The target is a HEAT repeat domain-containing protein from Mesorhizobium, or possibly one domain of it. Its site combines an exposed strand edge with a neighbouring helical surface of aromatic and charged side chains.

Target sequence: MGKPLFAMTDLFEAMRLSAEDSETAHLFFSEGGKILLPLGKSTNAMTGPEMLQRLMSPSDDDNGALANDFLSELGKTVPLESLRLLLISGNARTRATGAFLATFQNQNISSMVGELAALLADDNPRTRFDAVESILRCSTRGDGDYLAQALFALADEHEGVRMGAIQFVRFAKDWQLKFARQRAASLRPGTPFSSIAEISGQWRDDASGAIRAMLDHAEPVVRRYGLGLAGRARLVVVDAYIEWAQTSADPEISKLATDCLEHNQISQHAVWHSSLPAAARPRPDRKRARR

Starting minibinder, 84 residues: MNMRPLTLESAYSYDPRERFAFKVALQAAYQVIKKGGKKETRFFIRIKDGDDDIIYVLVFAREKDGMLEAQIYQITEEEEEELQ

Predicted starting complex, target first:
């Protein structure tokens, strides 16, 4: 029965609020399996360029439907390069909208990776989260410094941003993770990022050893990286390493591992995500899958 | 048929590919219903995320009392062929 919240940007807020134990989440999703979303006010009389102008100067009565409507105009009636204007705006709501829109893109915004990396320092944790996700999706082989900056989000003050960084480690291609790790250690020597690089080198041919060493490490940043590694397996059933993380004394790690195990019972994604070489892959416990 | 539902939990997924598939499918349903003027529809989406494999998605969407009502499923290539 309850009335769901509005628009895709409102949906993103509901997602964040639900992770933070919000009362409004139940109103948004009142029926299991079905998604209910208000359609909001019509923007049929508004051109793409007009939508861009309004996103650049947002008003209090903007309920997020404009960003959703604008998404279909971007790259059609409005050049894709216009997204850059949102990302570099002096207006915090405009930057958050730009970061949100970037998460719908891929390699087609690779030229904007520097602007996205600048958002890793944004005051708004939602903007930082979307920047990590966008960099994962749009980075190229020349972007080692930006990949390292995304990896630094393992140390972010906000739990949601750290979660995004752990998933960055989990889902990065092998070359992305290697460049991120190497550049992070180079840019921040004498920090936990040096330890990540050292352990990775020490255990180069033994993924299970690397994962265990990182999950048991004294530094929380290294443990978070280890959880990301535990999730990288490209196997039909790959719960053994995440089960190690589930028993962690670090409550952030054990909670995230539990959430990941729930995911992995539908883990067809793990088969098509991993690109680890066979020699470096964790040995699977083929009989473990959460139901 | 083992269609995997994408639900609100998918929107909170720590898996960015599941979040992406959910967001793209919901946005597509929104556009077809709101801007396309459809009252009810069923369609397939194939989502390609960089160099990764294609994610196959089936969407049911309708307008009901000013609301978008959607049911979204991740499916296999074989299931897409069977459902047409």
């Amino acid at each position: 029965m309850g009335k769901p919240l509005f628009a895709m940007t409102d949906l993103f807020e509901a997602m964040r609020l639900s992770a933070e134990d919000s009362e409004t989440a139940h109103l948004f999703f009142s029926e299991g399996g079905k998604i209910l979303l208000p359609l909001g006010k019509s923007t049929n009389a508004m051109t793409g360029p007009e939508m861009l102008q309004r996103l650049m100067s947002p008003s209090d009565d903007d309920n997020g439907a404009l960003a959703n409507d604008f998404l279909s105009e971007l790259g059609k009636t409005v050049p894709l390069e216009s997204l850059r204007l949102l990302l570099i705006s002096g207006n915090a709501r405009t930057r958050a909208t730009g970061a949100f829109l970037a998460t719908f893109q891929n390699q087609n915004i690779s030229s904007m990776v520097g602007e996205l990396a600048a958002l890793l320092a944004d005051d708004n944790p939602r903007t930082r989260f979307d920047a990590v996700e966008s960099i994962l999706r749009c980075s190229t082989r020349g972007d080692g410094d930006y990949l390292a900056q995304a990896l630094f989000a393992l140390a972010d003050e906000h739990e949601g941003v750290r979660m995004g960084a752990i998933q960055f480690v989990r889902f990065a291609k092998d070359w992305q993770l290697k460049f991120a790790r190497q550049r992070a250690a180079s840019l921040r020597p004498g920090t936990p990022f040096s330890s990540i690089a050292e352990i990775s080198g020490q255990w180069r041919d033994d993924a299970s050893g690397a994962i265990r060493a990182m999950l048991d490490h004294a530094e929380p940043v290294v443990r978070r990286y280890g959880l990301g590694l535990a999730g990288r397996a490209r196997l039909v059933v790959v719960d053994a390493y995440i089960e190690w993380a589930q028993t962690s004394a670090d409550p952030e790690i054990s909670k995230l591992a539990t959430d990941c195990l729930e995911h992995n019972q539908i883990s067809q994604h793990a088969v098509w995500h991993s690109s680890l070489p066979a020699a470096a892959r964790p040995r699977p416990d083929r009989k473990r899958a959460r139901r | 048929m083992n269609m995997r539902p994408l639900t609100l939990e998918s929107a909170y997924s720590y898996d960015p590919r599941e979040r992406f598939a959910f967001k793209v499918a919901l946005q597509a349903a929104y556009q077809v219903i709101k801007k396309g003027g459809k009252k009810e529809t069923r369609f397939f989406i194939r989502i390609k995320d960089g160099d990764d494999d294609i994610i196959y998605v089936l969407v049911f969407a309708r307008e009901k009392d000013g609301m978008l009502e959607a049911q979204i499923y991740q499916i296999t290539e074989e299931e897409e062929e069977e459902l047409q």

The binder's third strand pairs with the target strand along Ile35 and Leu37. Its second helix runs across the target from Phe171, past Phe104, to Asp69 and Leu39. Every structure and binding outcome here is a computational prediction rather than a measurement.

## Variant 1: Gln74→Glu

Binder Gln74, on the third strand, has no consistent partner on the target. The model says Gln74→Glu leaves the interface about as strong, so the starting design remains the running best. The glutamate lies against target Trp272 in a shifted pose, but that contact brings no evident net benefit.

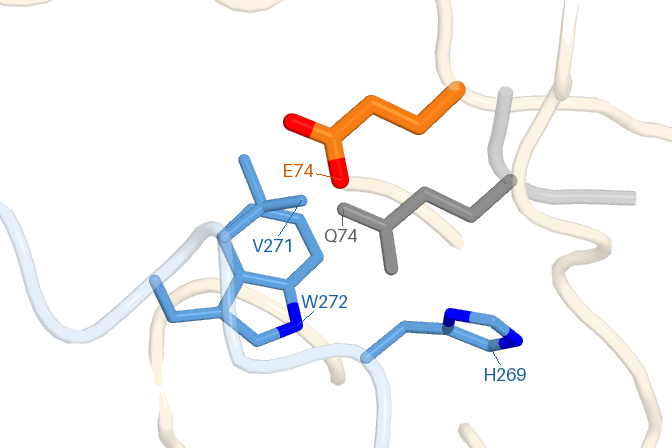
Gln74→Glu, with the old side chain gray, the new one orange, and target His269, Val271 and Trp272 blue. Here and below, any dashes link polar atoms that lie close in one sampled model; some don't hold up in repeat predictions, and the text doesn't count them.

## Variant 2: Lys34→Glu

Binder Lys34, on the second helix, forms a salt bridge with target Asp69 and hydrogen bonds to the backbone of target Leu39 and Lys41. The predicted outcome of Lys34→Glu is a loss of engagement. Glutamate finds the target backbone at Gly40 and Ser42, but the bridge goes, as does that between binder Lys35 and target Glu73. This acidic patch probably prefers a positive partner.

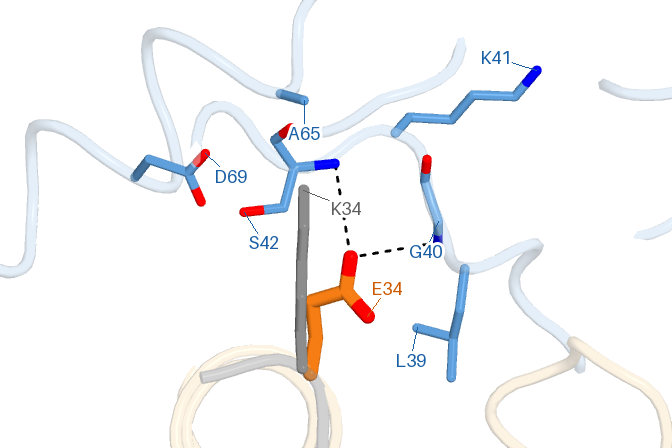
Lys34→Glu beside target Leu39, Gly40, Lys41, Ser42 and Asp69.

## Variant 3: Lys23→Asn

Binder Lys23, on the same helix, hydrogen bonds to target Thr103 and rests on Phe104. With Lys23→Asn in place, the binder is predicted to fall far below the running best. No reliable pose emerges. Asparagine is presumably too short to lie along the aromatic ring and still reach the threonine.

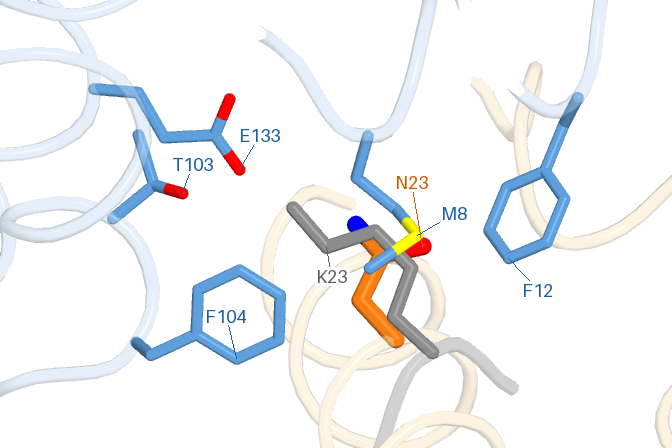
Lys23→Asn with target Thr103, Phe104 and Glu133.

## Variant 4: Tyr30→Val

Two turns along, binder Tyr30 sits against target Leu39 and Asn68 and hydrogen bonds to Asp69. Introducing Tyr30→Val lowers the predicted affinity. The binder's placement becomes uncertain, but valine has neither the broad ring nor the hydroxyl, and its branching suits a helix less well. Any of these could contribute.

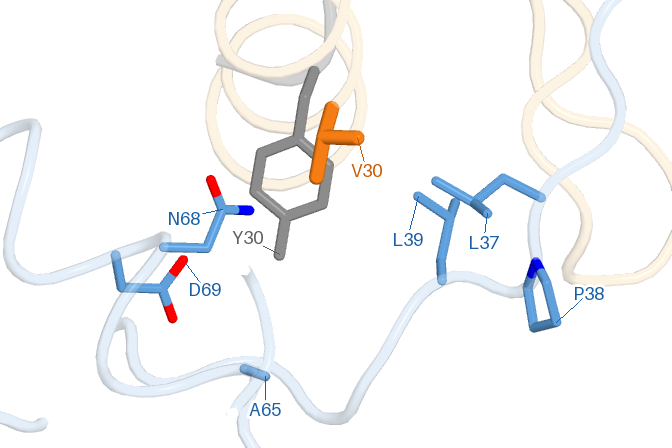
Tyr30→Val near target Leu39, Asn68 and Asp69.

## Variant 5: Phe60→Leu

Binder Phe60, on the second strand, makes no lasting contact with the target. The computed effect of Phe60→Leu is favorable for binding, and this becomes the running best. Leucine meets target Phe29, while binder Leu8 leaves that ring and binder Glu63 reaches target Leu39. The gain may owe as much to this reseating as to the leucine's own contact.

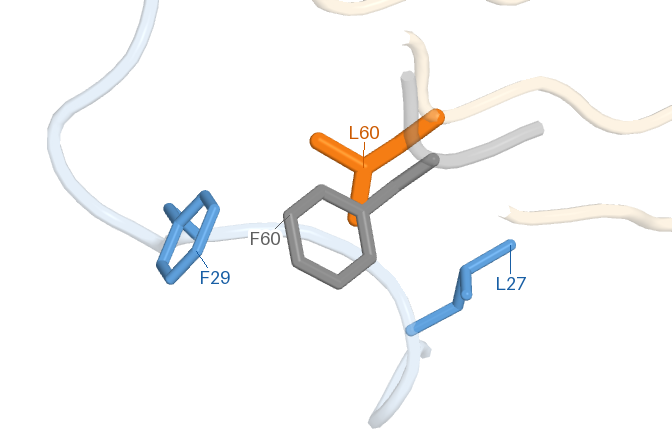
Phe60→Leu with target Leu27 and Phe29.

## Variant 6: Asp15→Trp

Binder Asp15, in the loop before the second helix, only grazes target Phe171 and His263. After Asp15→Trp, modelled binding deteriorates sharply, and the complex has no dependable arrangement. Such faint contacts do not explain the loss; perhaps the indole cannot fit, or aspartate helps cap the start of the helix.

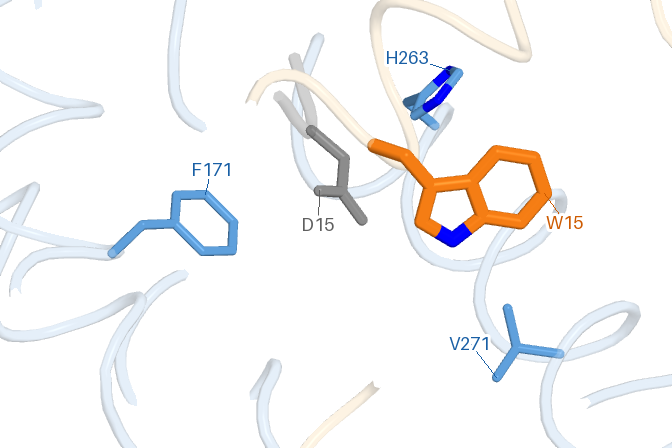
Asp15→Trp laid onto the earlier design's pose, with target Phe171, His263 and Val271.

## Variant 7: Leu26→Tyr

From the second helix, binder Leu26 presses against Ile35 on the target strand. The model says Leu26→Tyr greatly weakens the interface. It cannot place the binder convincingly, so the reason is a guess: a larger ring with a polar tip may crowd a snug hydrophobic junction.

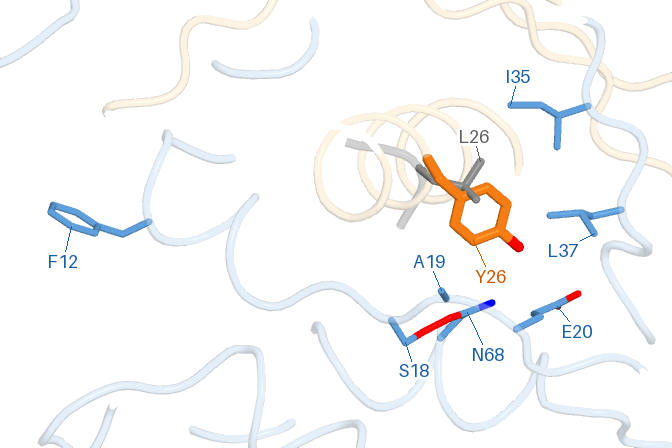
Leu26→Tyr among target Phe12, Ile35, Leu37 and Asn68.

## Variant 8: Arg19→Val

Binder Arg19, early in the second helix, touches target Phe6 and Phe129 and forms a salt bridge with Glu133. The predicted outcome of Arg19→Val is essentially no change, and arginine stays. Valine keeps no regular target contact and the binder adopts a different pose, so the tie may reflect an alternative fit that compensates for the missing bridge.

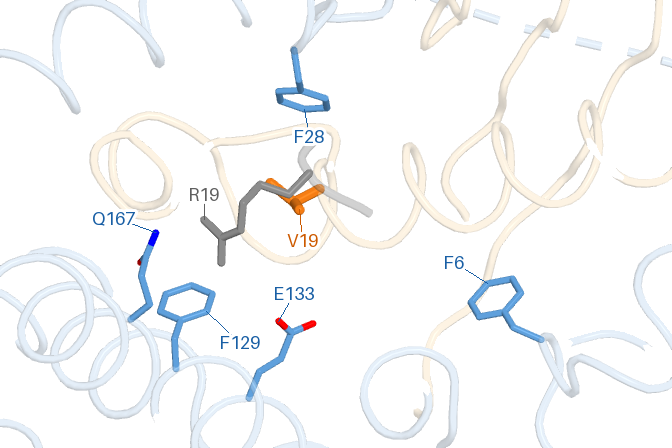
Arg19→Val with target Phe6, Phe129 and Glu133.

## Variant 9: Gln71→Asp

On the third strand, binder Gln71 hydrogen bonds to the target backbone at Phe29 and Gly32 and leans on target Phe29 and Lys34. With Gln71→Asp, the binder is predicted to underperform the running best. Aspartate engages only target Lys34, including its backbone. Shorter reach, or aspartate's poor fit in strands, is a plausible cause.

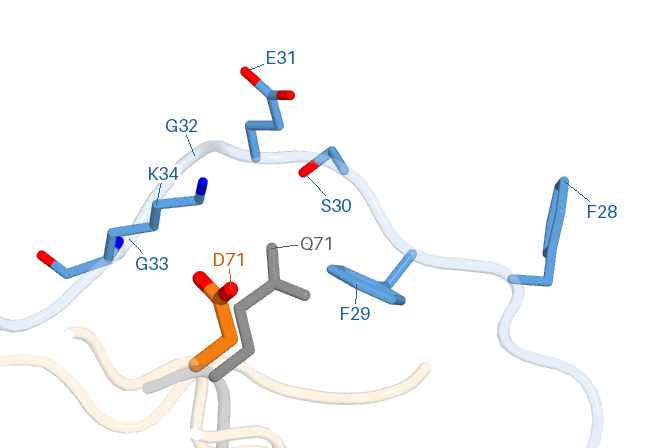
Gln71→Asp alongside target Phe29, Gly32 and Lys34.

## Variant 10: Lys34→Glu

This mutation recurs with Leu60 now in the binder, whose Lys34 still holds target Asp69 and the backbone of Leu39 and Lys41. Introducing Lys34→Glu greatly decreases the predicted affinity, this time leaving no trustworthy pose. Losses in both backgrounds support the idea that a negative charge is unwelcome beside target Asp69.

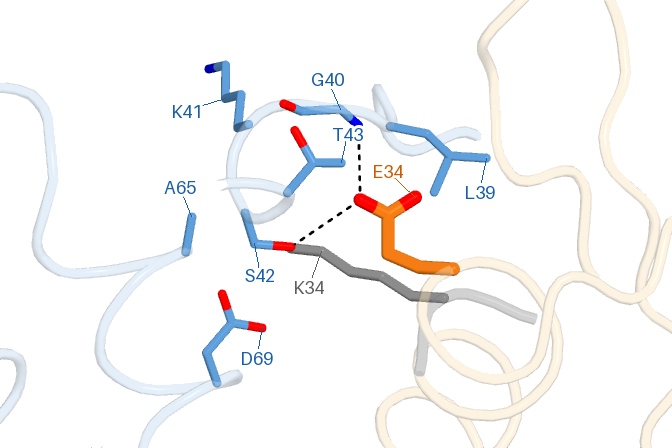
Lys34→Glu with target Leu39, Lys41, Thr43 and Asp69.

## Variant 11: Gln31→Asp

Binder Gln31, on the second helix, just brushes target Ser72. Gln31→Asp is computed to favor binding and is carried forward with Leu60. Aspartate settles against that serine and hydrogen bonds to it, and in the shifted pose binder Lys23 gains a salt bridge to target Glu133. A short hydrogen-bond acceptor here seems to seat the whole helix better.

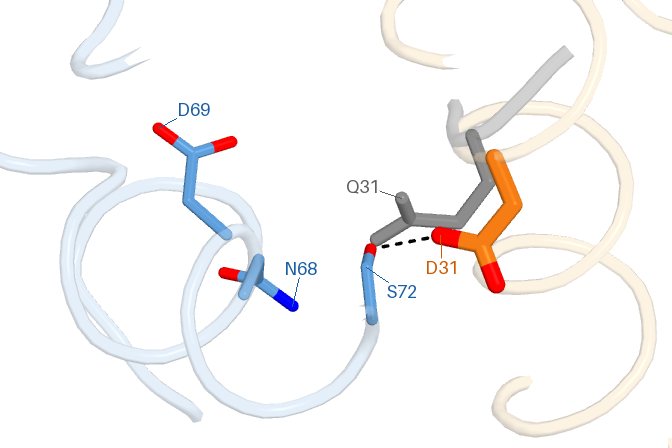
Gln31→Asp beside target Asn68, Asp69 and Ser72.

## Variant 12: Gln27→Asp

One turn earlier, binder Gln27 hydrogen bonds to target Asn68 and Ser72 and lies against Leu71 and Phe104. After Gln27→Asp, predicted binding deteriorates badly, with no well-defined complex. Aspartate is shorter and its side chain cannot donate a hydrogen bond, so it probably cannot replace an amide that engages both the backbone and side chain of target Asn68.

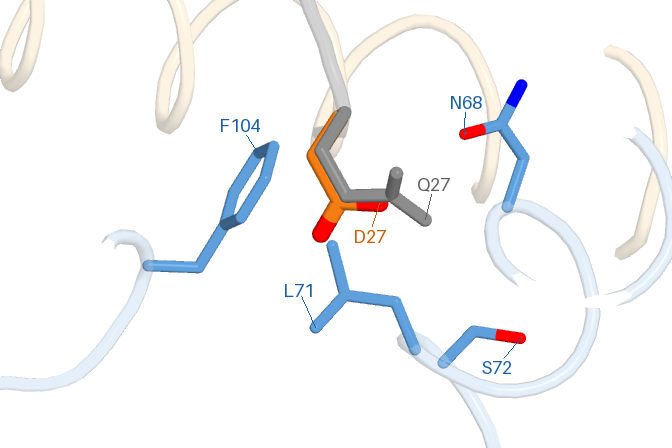
Gln27→Asp among target Asn68, Leu71, Ser72 and Phe104.

## Variant 13: Tyr14→Gln

In the loop between the binder's helices, Tyr14 rests on target Gln167, Arg170 and Cys260, its backbone hydrogen bonded to that glutamine. The model says Tyr14→Gln greatly strengthens the interface, giving a new running best. Yet the new side chain only skims target Gln167, Phe171, Asp259 and His263. Removing the ring may permit a better overall pose, in which binder Asp53 gains a salt bridge to target Lys173.

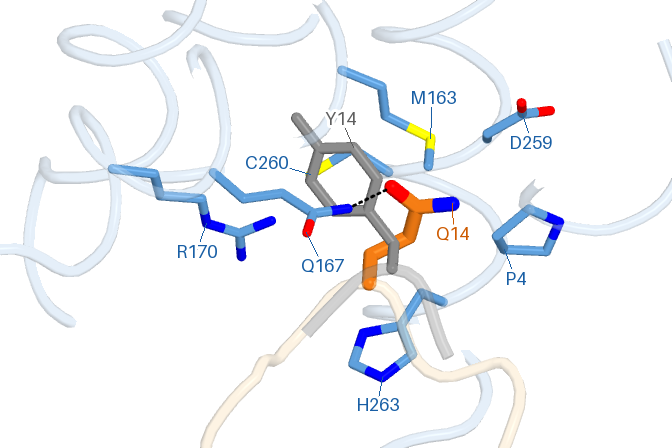
Tyr14→Gln with target Gln167, Arg170, Asp259, Cys260 and His263.

## Variant 14: Arg4→Lys

Binder Arg4, in the N-terminal loop, hydrogen bonds to target Ser267. Arg4→Lys brings no appreciable change in predicted engagement and is not kept. Lysine makes only glancing contact with the serine, suggesting that this hydrogen bond contributes little.

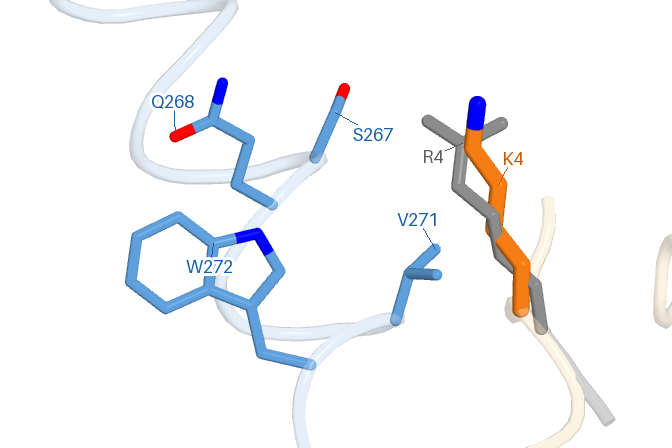
Arg4→Lys near target Ser267, Gln268 and Trp272.

## Variant 15: Asp51→Glu

Binder Asp51, in the loop between the first two strands, lightly touches target Gln107, Lys173 and Trp175. With Asp51→Glu, the binder is predicted to outperform the running best, and replaces it. Glutamate has similarly faint contacts, with target Gln107, Arg141 and Trp175. Elsewhere binder Val24 meets target Phe104, but the contacts do not clearly explain the gain.

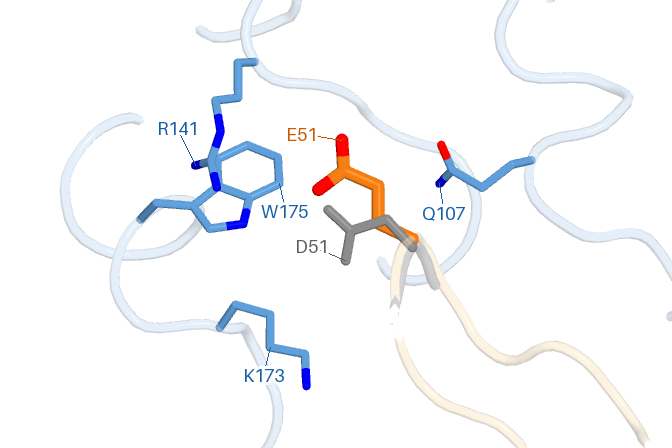
Asp51→Glu with target Gln107, Arg141, Lys173 and Trp175.

## Variant 16: Gln14→Ile

Binder Gln14 now lies against target Asp259. Introducing Gln14→Ile sharply reduces the predicted affinity, so glutamine stays. Isoleucine returns to target Gln167 and Cys260, where tyrosine sat, and the backbone of binder Pro16 loses its hydrogen bond to target Arg137. Both hydrophobic residues may draw this loop into a position that suits the remaining interface less well.

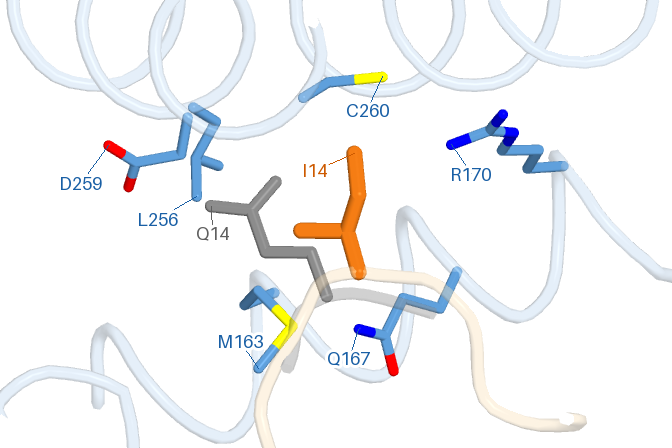
Gln14→Ile among target Gln167, Asp259 and Cys260.

## Variant 17: Gln71→Glu

In the running best, binder Gln71 simply rests on target Lys34. After Gln71→Glu, modelled binding remains comparable, and glutamine is retained. Glutamate preserves that contact. Aspartate's earlier loss therefore looks more like a matter of length or strand preference than charge, although the backgrounds differ.

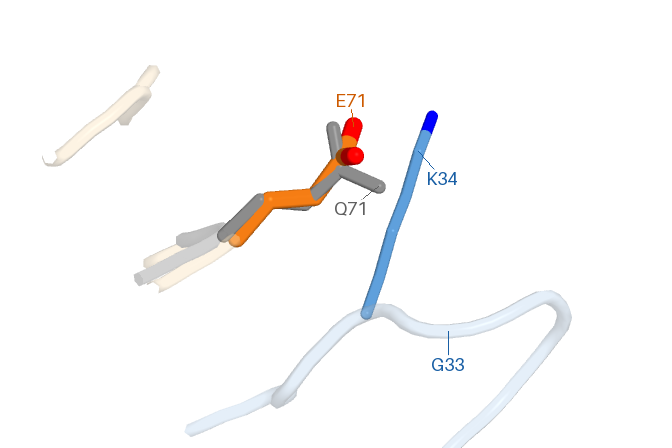
Gln71→Glu beside target Gly33 and Lys34.

## The resulting design

The overall best carries Tyr14→Gln + Gln31→Asp + Asp51→Glu + Phe60→Leu. It is predicted to bind far better than the starting design, with a confidently modelled interface.

Final sequence: MNMRPLTLESAYSQDPRERFAFKVALQAAYDVIKKGGKKETRFFIRIKDGEDDIIYVLVLAREKDGMLEAQIYQITEEEEEELQ

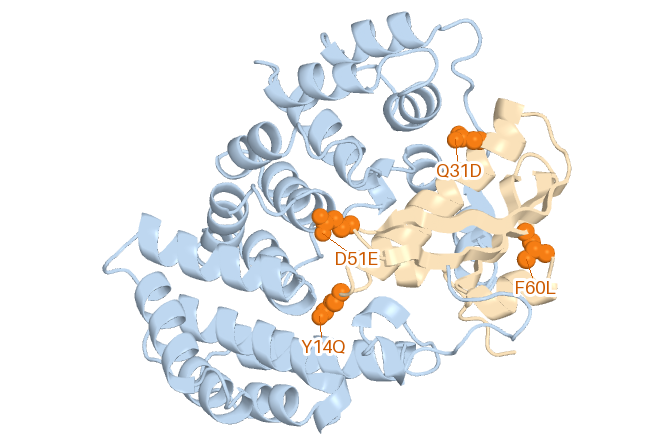
The whole final complex, with the target pale blue, the binder pale orange and the side chains that differ from the start as orange spheres.

## What this target wants

The predictions favor a binder that pairs a strand with the target's Ile35 to Leu39 segment and lays a helix alongside it. That helix carries the key side chains: a long lysine at 23 for target Thr103, Phe104 and Glu133, an aliphatic leucine at 26 for target Ile35, and a glutamine amide at 27 for target Asn68 and Ser72. Tyrosine at 30 and a positive charge at 34 serve target Leu39 and Asp69, while aspartate at 31 suits target Ser72.

Elsewhere on the binder, the predictions prefer glutamine to tyrosine or isoleucine at 14, leucine to phenylalanine at 60, and glutamate to aspartate at 51. Sparse contact does not make a position unimportant, perhaps because it can still influence how the binder sits. Lysine at 4, glutamate at 71 or 74, and valine at 19 are tolerated without gain, the valine in a different pose.

The changes predicted to hurt are shorter side chains at binder positions 23, 27, 30 and 71, bulky aromatics at 15 and 26, a hydrophobic residue at 14, and charge reversal at 34.